Antibody Fv design against a Paenibacillus ESAT-6-like protein

The target was an ESAT-6-like protein from Paenibacillus, a member of a family of small helical proteins. The site lay along its helices, on a surface rich in lysines, acidic residues and amides. All structures were computed, and every verdict on binding was a prediction drawn from a modeled interface, with nothing measured.

Target sequence: MELMAMNLSVSYESLNTKSSEMTKHKDSFDTLIVQAKNTINGLTEAWQSDAQVQYKQRFDELQPTFEKFSQMLDEYAKFLKTSSEHYKSADEAVKRAAQGF

Starting Fv: VH: EVQLQESGPSLVKPSQTLSLTCSVTGDSVSSDRWSWIRKFPGNKLEYMGYISLFGFPEYHPSLKSRISITRDTSKNQYYLQLNSVTTEDTATYYCASNGLEVWGAGTTVTVSS VL: DIVLTQSPATLSVTPGDSVSLSCRASQSVLYKLHWYQQKSHESPRLLIKYAITRASGIPSRFSGSGSGTDFTLSINSVETEDFGMYFCQQSKSWPETFGGGTKLEIK

Computed backbone of the complex, before any changes:
């Protein structure tokens, strides 16, 4: 219990930090995909090429895959945050019980 | 082809719990994110929450104290519980697939004495 | 929460007219802005996802544009089946939010 509580205290603070980092990674990925779409759309207007049109179509077809990945990062961040909050609440309840309240 | 269908009571008394079921066909409830949306009289839409493919719910902050979203993978269903309802919870309730791409038909729930 | 403001609240047109519906976000949602149509007695129907991408089966007369905070849904040559409510929705930040809607009605 005491070793678990010490590891849990360090772990839930670390989990919260890792959750924030994962959220930042998700935001960076979303931004990168938007920037890539903008670059490709700009090329289509300026460049008349069958190959360019075909590669743009392939990129557009990947949109569901990109969203699934972005969502997975979001799910992981949420898992880490929820776990951190759950362990923090359990640790606080143990401390209150030890105080006789 | 993914299809969703809401079921549950159309009338609930104030202070009671609203319980709705969404039956999913054409996909597994454990393979994706599944959502609950409601539309109030006056055409205001609210994203109530979702359950993730890992089974973790996310709730609208204003509902967090009284909402529960769960699933049953063996029945391929997911559920909404809204505790302590008031007349302000009168709305049409929809279940929806990930990205809100596919919606159920909707079920109108009236909260009244 | 990110507030989405749709304008106009009501748009009265004759079939064959071309129209633009506006959605403005209180802060950037990048491209994570989506458009839905809801006709009387029907569920919402996804029209445009991620600002510019038509959903499967949506006629080419529907198009989306914009990024960041200012978004437009355009309907080229409105048809009689297009009358109804139109909503924008953002998926950038939780809670995900909807606009108040624009009613497209026959003049």
């Amino acid at each position: 219990m005491e070793l678990m509580a010490m590891n849990l205290s360090v772990s839930y603070e670390s989990l919260n930090t890792k959750s924030s980092e994962m959220t930042k990674h998700k935001d960076s990925f979303d931004t990168l995909i938007v920037q890539a779409k903008n670059t490709i759309n700009g090329l289509t207007e300026a460049w008349q090429s069958d190959a360019q049109v075909q590669y743009k179509q392939r990129f557009d077809e990947l949109q569901p895959t990109f969203e699934k990945f972005s969502q997975m990062l979001d799910e992981y961040a949420k898992f880490l945050k929820t776990s951190s909050e759950h362990y923090k609440s359990a640790d606080e309840a143990v401390k209150r019980a030890a105080q006789g309240f | 082809e993914v299809q969703l269908q809401e079921s549950g009571p159309s009338l609930v008394k104030p202070s009671q719990t609203l319980s709705l079921t969404c039956s999913v066909t054409g996909d597994s409830v454990s393979s994706d994110r599944w959502s609950w949306i409601r539309k109030f009289p006056g055409n205001k839409l609210e994203y109530m929450g979702y359950i993730s493919l890992f089974g973790f719910p996310e709730y609208h902050p204003s509902l967090k104290s009284r909402i529960s979203i769960t699933r049953d993978t063996s029945k391929n269903q997911y559920y909404l519980q809204l505790n302590s309802v008031t007349t302000e919870d009168t709305a049409t309730y929809y279940c929806a697939s990930n990205g809100l791409e596919v919606w159920g038909a909707g079920t109108t729930v009236t909260v009244s004495s | 929460d990110i507030v989405l403001t749709q304008s106009p609240a009501t748009l009265s047109v004759t079939p064959g007219d071309s129209v633009s519906l506006s959605c403005r976000a209180s802060q950037s949602v990048l491209y994570k802005l989506h458009w839905y149509q809801q006709k009387s007695h029907e569920s919402p129907r996804l029209l445009i996802k991620y600002a510019i991408t038509r959903a499967s089966g949506i006629p080419s007369r529907f198009s989306g544009s914009g990024s960041g905070t200012d978004f437009t849904l355009s309907i080229n040559s409105v048809e009689t089946e297009d009358f109804g409510m139109y909503f924008c929705q953002q998926s950038k930040s939780w809670p995900e939010t909807f606009g108040g809607g624009t009613k497209l009605e026959i003049k």

Heavy-chain residues carry the prefix H:, light-chain residues L:, and target residues no prefix. Numbering is sequential along each chain and follows no antibody scheme.

At the start, the heavy chain covered the stretch from K68 to F79. Salt bridges joined H:D32 to K68, H:R33 to D74 and E75, and H:E58 to K78. H:S52 hydrogen-bonded to E75 and H:N98 to Q71, while H:L53, H:F54 and H:F56 supplied packing. On the light chain, L:L30 and L:Y31 lay against V34, L:K32 paired with D30 and E67, and L:Y50 also engaged E67. Each mutant was made from, and compared with, the best design up to that point, called the parent sequence.

1. L:I52D, in CDR-L2, ranked better than the starting Fv. The isoleucine had only grazed K37 and N41, whereas the aspartate formed a salt bridge with K37 and a hydrogen bond to N41. These polar pairings probably outweighed the cost of placing an acid near D60. Next door, L:T53 gained a hydrogen bond to Q63, although H:R33 lost its bridge to D74, and H:L53 and H:F54 lost their packing on E75 and M72, respectively. The mutant became the parent sequence.

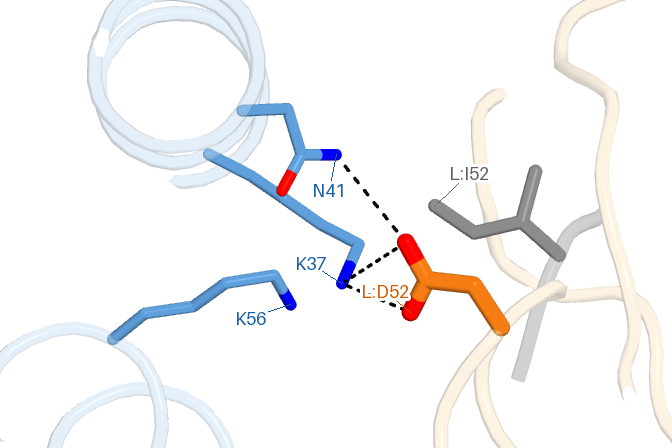
L:I52D is shown with K37, N41 and K56, with the old side chain in gray, the new one in orange and target residues in blue. In every panel, a dashed line is a polar contact in that particular model; the text goes by what most predictions agree on, which may be fewer bonds.

2. L:Y50R with L:D52L, both in CDR-L2, was predicted to be deleterious and was not kept. The arginine retained the tyrosine's packing against Q63 and added E67, but the leucine merely brushed K37, giving up the salt bridge there and the bond to N41. The L:K32 bridge to E67 and the L:T53 bond to Q63 also disappeared, while H:R33 regained D74. Returning a hydrophobic residue to a polar spot was a plausible cause, though the two substitutions were not tested separately.

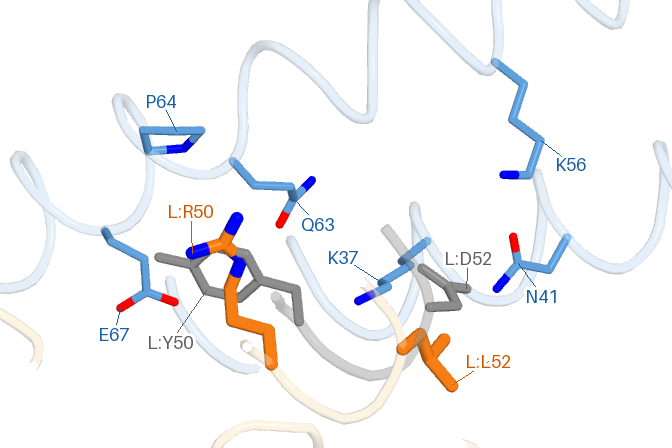
L:Y50R and L:D52L are shown with K37, N41, K56, Q63, P64 and E67.

3. H:N98G, in CDR-H3, ranked far worse than the parent sequence. The asparagine had hydrogen-bonded to Q71, and without it the Fv could not be placed reliably on the target, so there were no new contacts to inspect. Glycine removed the amide and may also have loosened this short loop.

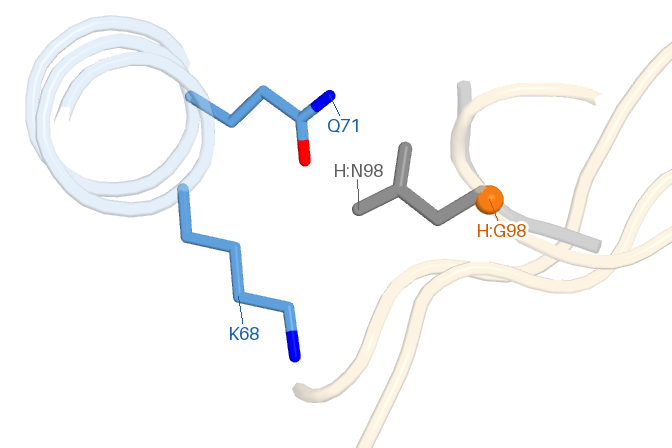
H:N98G is shown with K68 and Q71.

4. L:Y31W, in CDR-L1, ranked worse. The tyrosine had rested against V34, K37 and N38, with a hydrogen bond to N38. Tryptophan kept V34 but otherwise found different partners, lying against D30 and I33 and bonding to Q63. The larger ring apparently could not occupy the tyrosine's place, and its new contacts did not compensate.

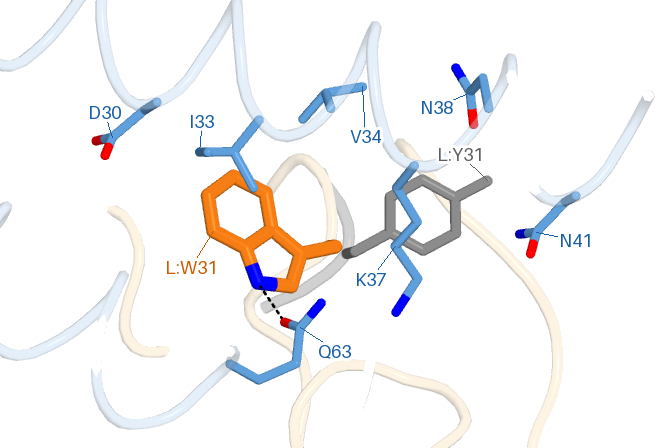
L:Y31W is shown with D30, I33, V34, K37, N38, N41 and Q63.

5. H:R33S, in CDR-H1, was predicted to be strongly deleterious. In the parent sequence the arginine lay against Q71 and formed a salt bridge with E75; the mutant gave no trustworthy model of the complex. Serine had neither the length nor the charge of arginine, and either loss could have mattered.

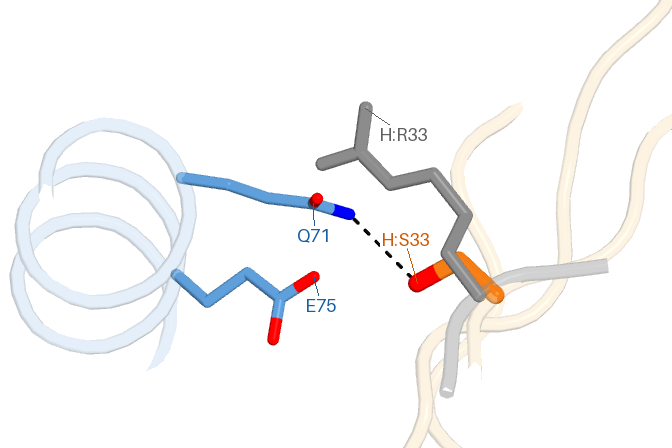
H:R33S is shown with Q71 and E75.

6. L:K32R in CDR-L1, combined with L:D52E in CDR-L2, ranked worse. Like the lysine, the arginine sat near the positive K26 and bridged to D30 and E67, and it added packing on D30 and a hydrogen bond to S70. The glutamate, however, made only glancing contact with K37 and N41. L:T53 lost its bond to Q63, while L:Y50 gained packing on E67. The contacts suggested that the longer acid fitted poorly despite its unchanged charge, but the arginine's share of the result remained unknown.

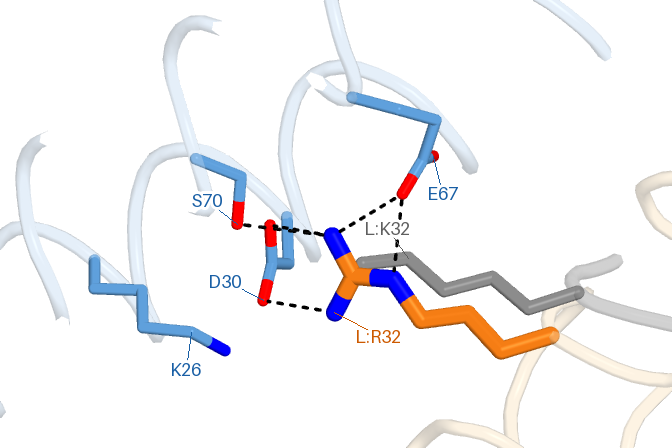
L:K32R is shown with K26, D30, E67 and S70.

7. For H:N98Q, in CDR-H3, the predicted effect was deleterious. Glutamine preserved the hydrogen bond to Q71, and the light chain even gained packing, from L:K32 on D30 and L:Y50 on E67. The contacts therefore did not explain the result. The extra methylene may have been awkward to accommodate, although keeping an amide cost less than glycine had.

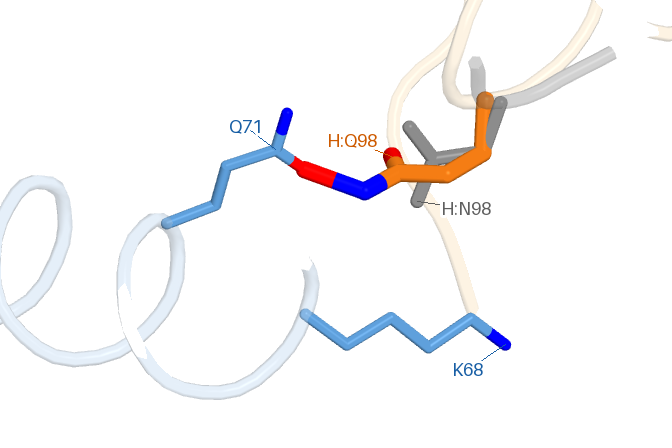
H:N98Q is shown with K68 and Q71.

8. L:Y31R, in CDR-L1, ranked far worse, and no dependable arrangement of the complex emerged. The substitution removed the ring that had covered V34, K37 and N38, and it may have brought a positive charge too near K37. Together with the tryptophan mutant, this suggested that the site suited an aromatic ring of tyrosine's size.

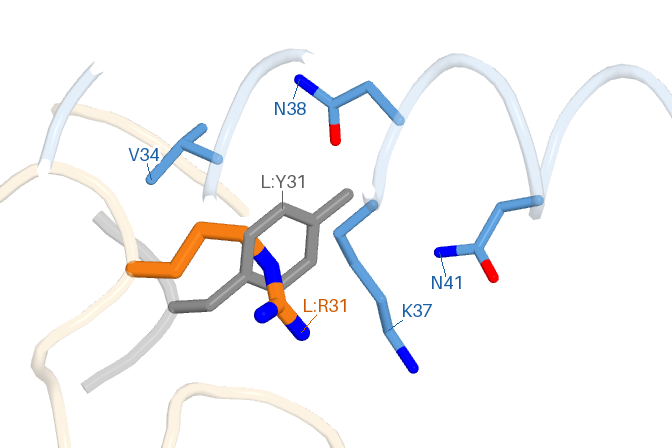
L:Y31R is shown with V34, K37, N38 and N41.

9. H:E58N, in CDR-H2, was predicted to be deleterious. The glutamate had formed a salt bridge with K78, whereas the shorter, neutral asparagine had no consistent partner on the target. The Fv also docked differently, which suggested that the charge pair had helped to set its orientation.

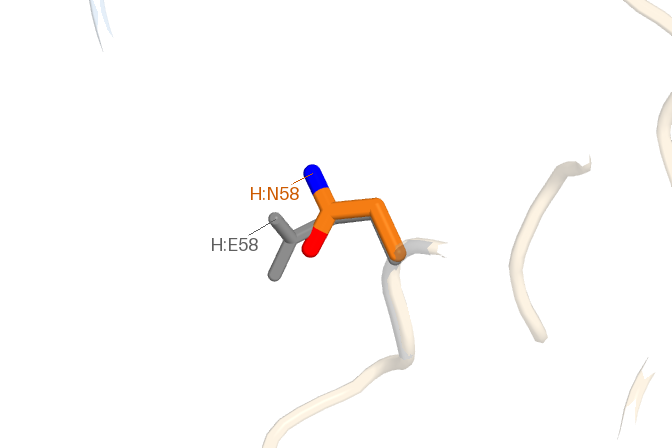
H:E58N is shown with the old binder laid onto the new pose and no target residue close enough to draw.

10. H:F54S with H:P57I, both in CDR-H2, ranked far better. The phenylalanine had leaned on E75, which the serine scarcely reached, and neither proline nor isoleucine at H:57 made lasting contact with the target. Between them, H:F56 gained packing against E75 and K78. H:E58 came near the like charge of D74, and H:Y50 lost a hydrogen bond to K78. Removing a bulky ring, a rigid proline or both may have let the loop seat H:F56 more closely, but neither substitution could be credited alone. Both entered the parent sequence.

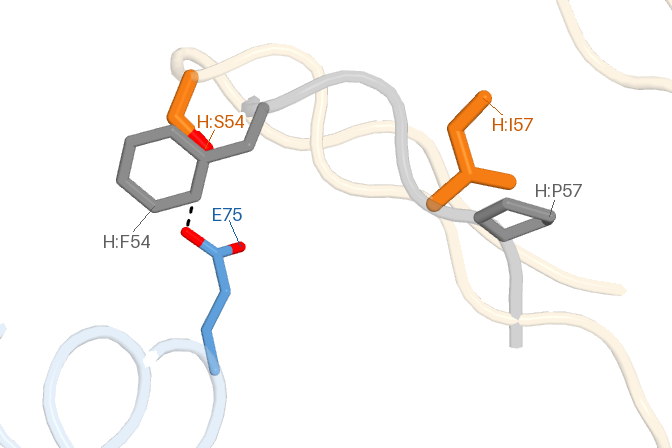
H:F54S and H:P57I are shown with E75.

11. L:L30G, in CDR-L1, was predicted to be neutral, and the parent sequence kept its leucine. That side chain had rested on D30 and V34, while glycine only skimmed V34. Elsewhere, L:Y50 gained a backbone hydrogen bond to K37, and L:K32 lost its packing on E67. Either the leucine contributed little, or small adjustments made up for it.

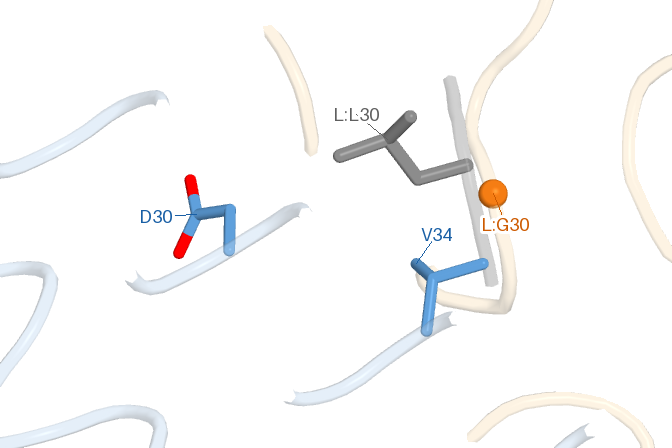
L:L30G is shown with D30 and V34.

12. H:F56L, in CDR-H2, ranked far worse. Leucine still lay against E75 and K78, so the partners at this position did not account for the drop. H:E58 no longer packed on K78 or sat near D74, and L:L30 lost its packing on D30. A broad, flat ring probably covered the aliphatic stems of E75 and K78 better than a smaller, branched side chain could.

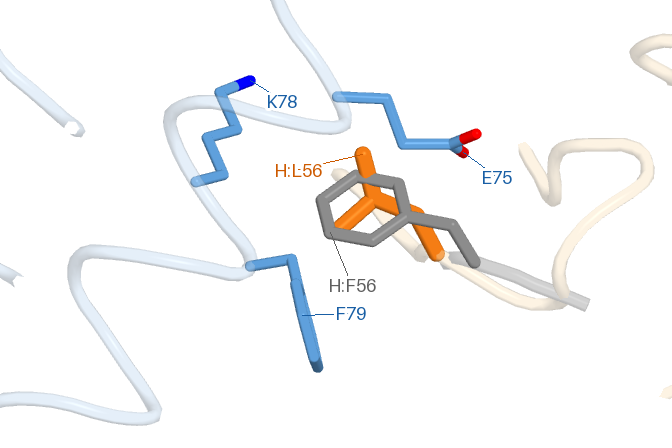
H:F56L is shown with E75, K78 and F79.

13. H:R33L, in CDR-H1, was predicted to be strongly deleterious, and it left the placement of the Fv uncertain. By this stage the arginine packed against Q71 without a salt bridge to E75, so loss of that bridge could not explain both this mutant and the serine one. Arginine's reach, or its positive charge in the acidic surroundings of D74 and E75, was a likelier common factor.

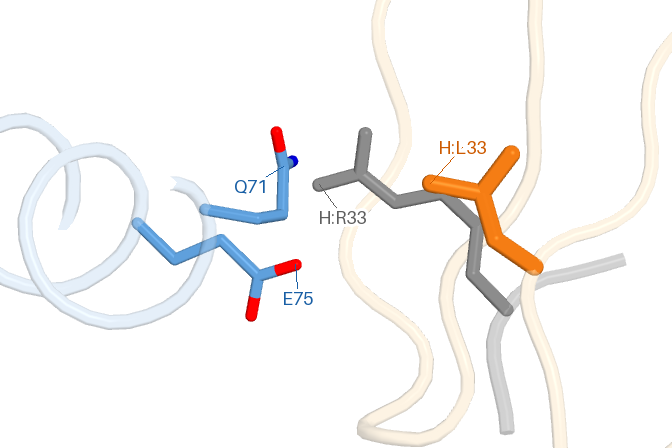
H:R33L is shown with Q71 and E75.

14. With H:S52L, in CDR-H2, the Fv ranked far worse. The serine's hydrogen bond to E75 gave way to marginal contact with Q71 and E75. Losses extended to the other heavy-chain loops, taking in the H:D32 bridge to K68, the H:R33 packing on Q71 and the H:N98 bond to Q71. Leucine seemed to have both removed a useful hydroxyl and wedged the heavy chain away from the helix.

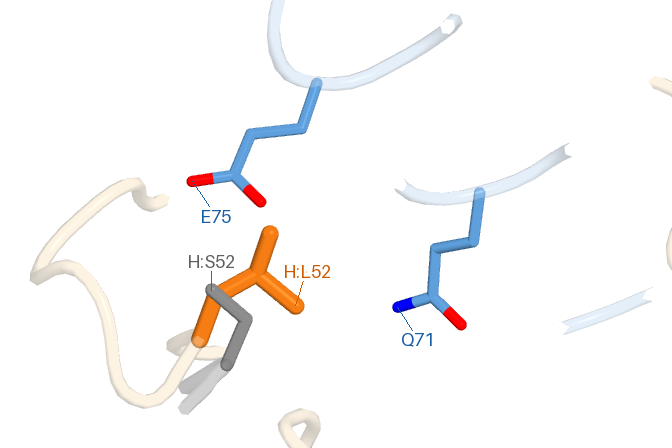
H:S52L is shown with Q71 and E75.

15. L:W94F, in CDR-L3, was predicted to be beneficial and joined the parent sequence. Both rings only grazed K78, so direct contact offered no explanation. The gains lay elsewhere, as H:F56 extended its packing to F79 and L:Y50 formed a backbone hydrogen bond to K37. The smaller ring may have given the Fv room to settle. The backbone bond had also appeared in the neutral L:L30G mutant, so it did not by itself guarantee an improvement.

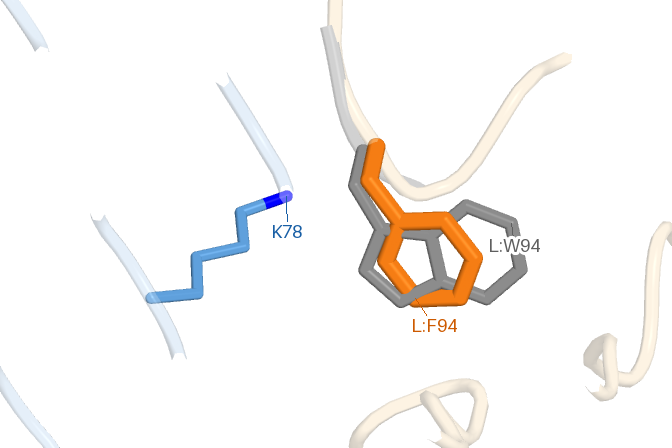
L:W94F is shown with K78.

16. H:F56Q, in CDR-H2, ranked far worse. Glutamine maintained contact with E75 and K78 but lost F79. Packing also lapsed between H:E58 and K78, L:L30 and D30, and L:K32 and E67. Since an aliphatic and a polar replacement had both fared badly, the aromatic ring itself appeared to matter.

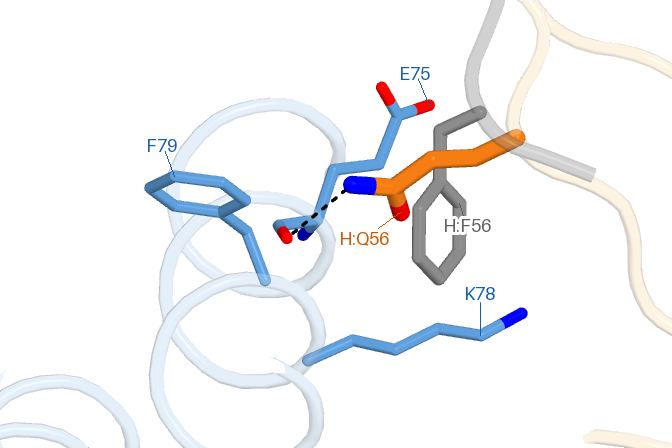
H:F56Q is shown with E75, K78 and F79.

17. H:S54R in CDR-H2, together with H:N98E in CDR-H3, was predicted to be deleterious and was not kept. Where the serine had hardly met E75, the arginine packed against M72 and E75 and formed a salt bridge with the latter. The glutamate lay against K68 in place of the asparagine's bond to Q71, and H:D32 lost its bridge to K68, perhaps through competition between the two acids. The new salt bridge did not offset the cost, though the effects of the two substitutions could not be separated.

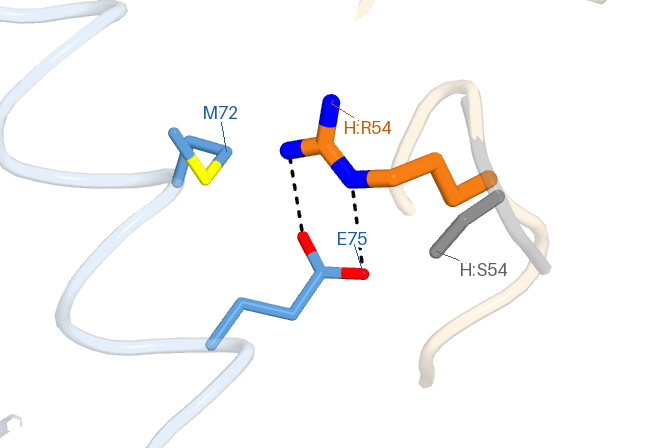
H:S54R is shown with M72 and E75.

The best design overall was mutant 15, which carried H:F54S, H:P57I, L:I52D and L:W94F. It ranked far better than the starting Fv, and its interface was predicted with confidence.

Final Fv: VH: EVQLQESGPSLVKPSQTLSLTCSVTGDSVSSDRWSWIRKFPGNKLEYMGYISLSGFIEYHPSLKSRISITRDTSKNQYYLQLNSVTTEDTATYYCASNGLEVWGAGTTVTVSS VL: DIVLTQSPATLSVTPGDSVSLSCRASQSVLYKLHWYQQKSHESPRLLIKYADTRASGIPSRFSGSGSGTDFTLSINSVETEDFGMYFCQQSKSFPETFGGGTKLEIK

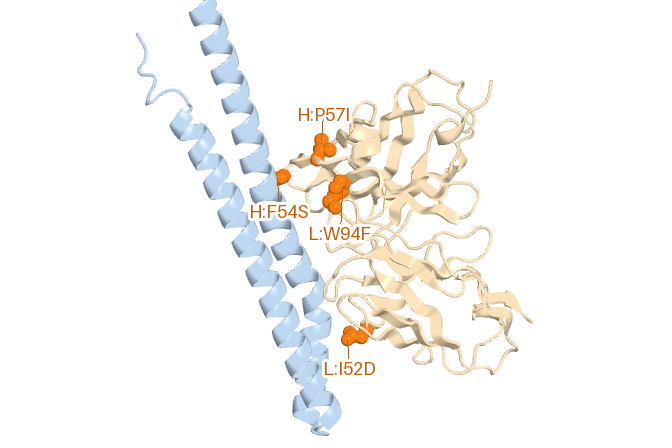
The whole final complex is shown with the target in pale blue, the binder in pale orange and the side chains that differ from the start as orange spheres.

On the heavy chain, the predictions favored arginine at H:33 and asparagine at H:98 against Q71, a small hydroxyl at H:52 for E75, phenylalanine at H:56 across E75, K78 and F79, and an acid at H:58 for K78. On the light chain, they favored tyrosine at L:31 over V34, K37 and N38, and a short acid at L:52 for K37 and N41. The salt bridges from H:D32 to K68 and from L:K32 to D30 and E67 were also part of the final interface, though neither position was tested alone. Where direct contact was sparse, the preferred residues were serine at H:54 paired with isoleucine at H:57, and phenylalanine at L:94, while L:30 tolerated glycine. The changes to avoid, by these predictions, were bulk at H:52, a nonaromatic residue at H:56, a shorter uncharged residue at H:33 or H:58, glycine at H:98 and arginine at L:31. Even conservative enlargements, to glutamine at H:98 or tryptophan at L:31, were disfavored.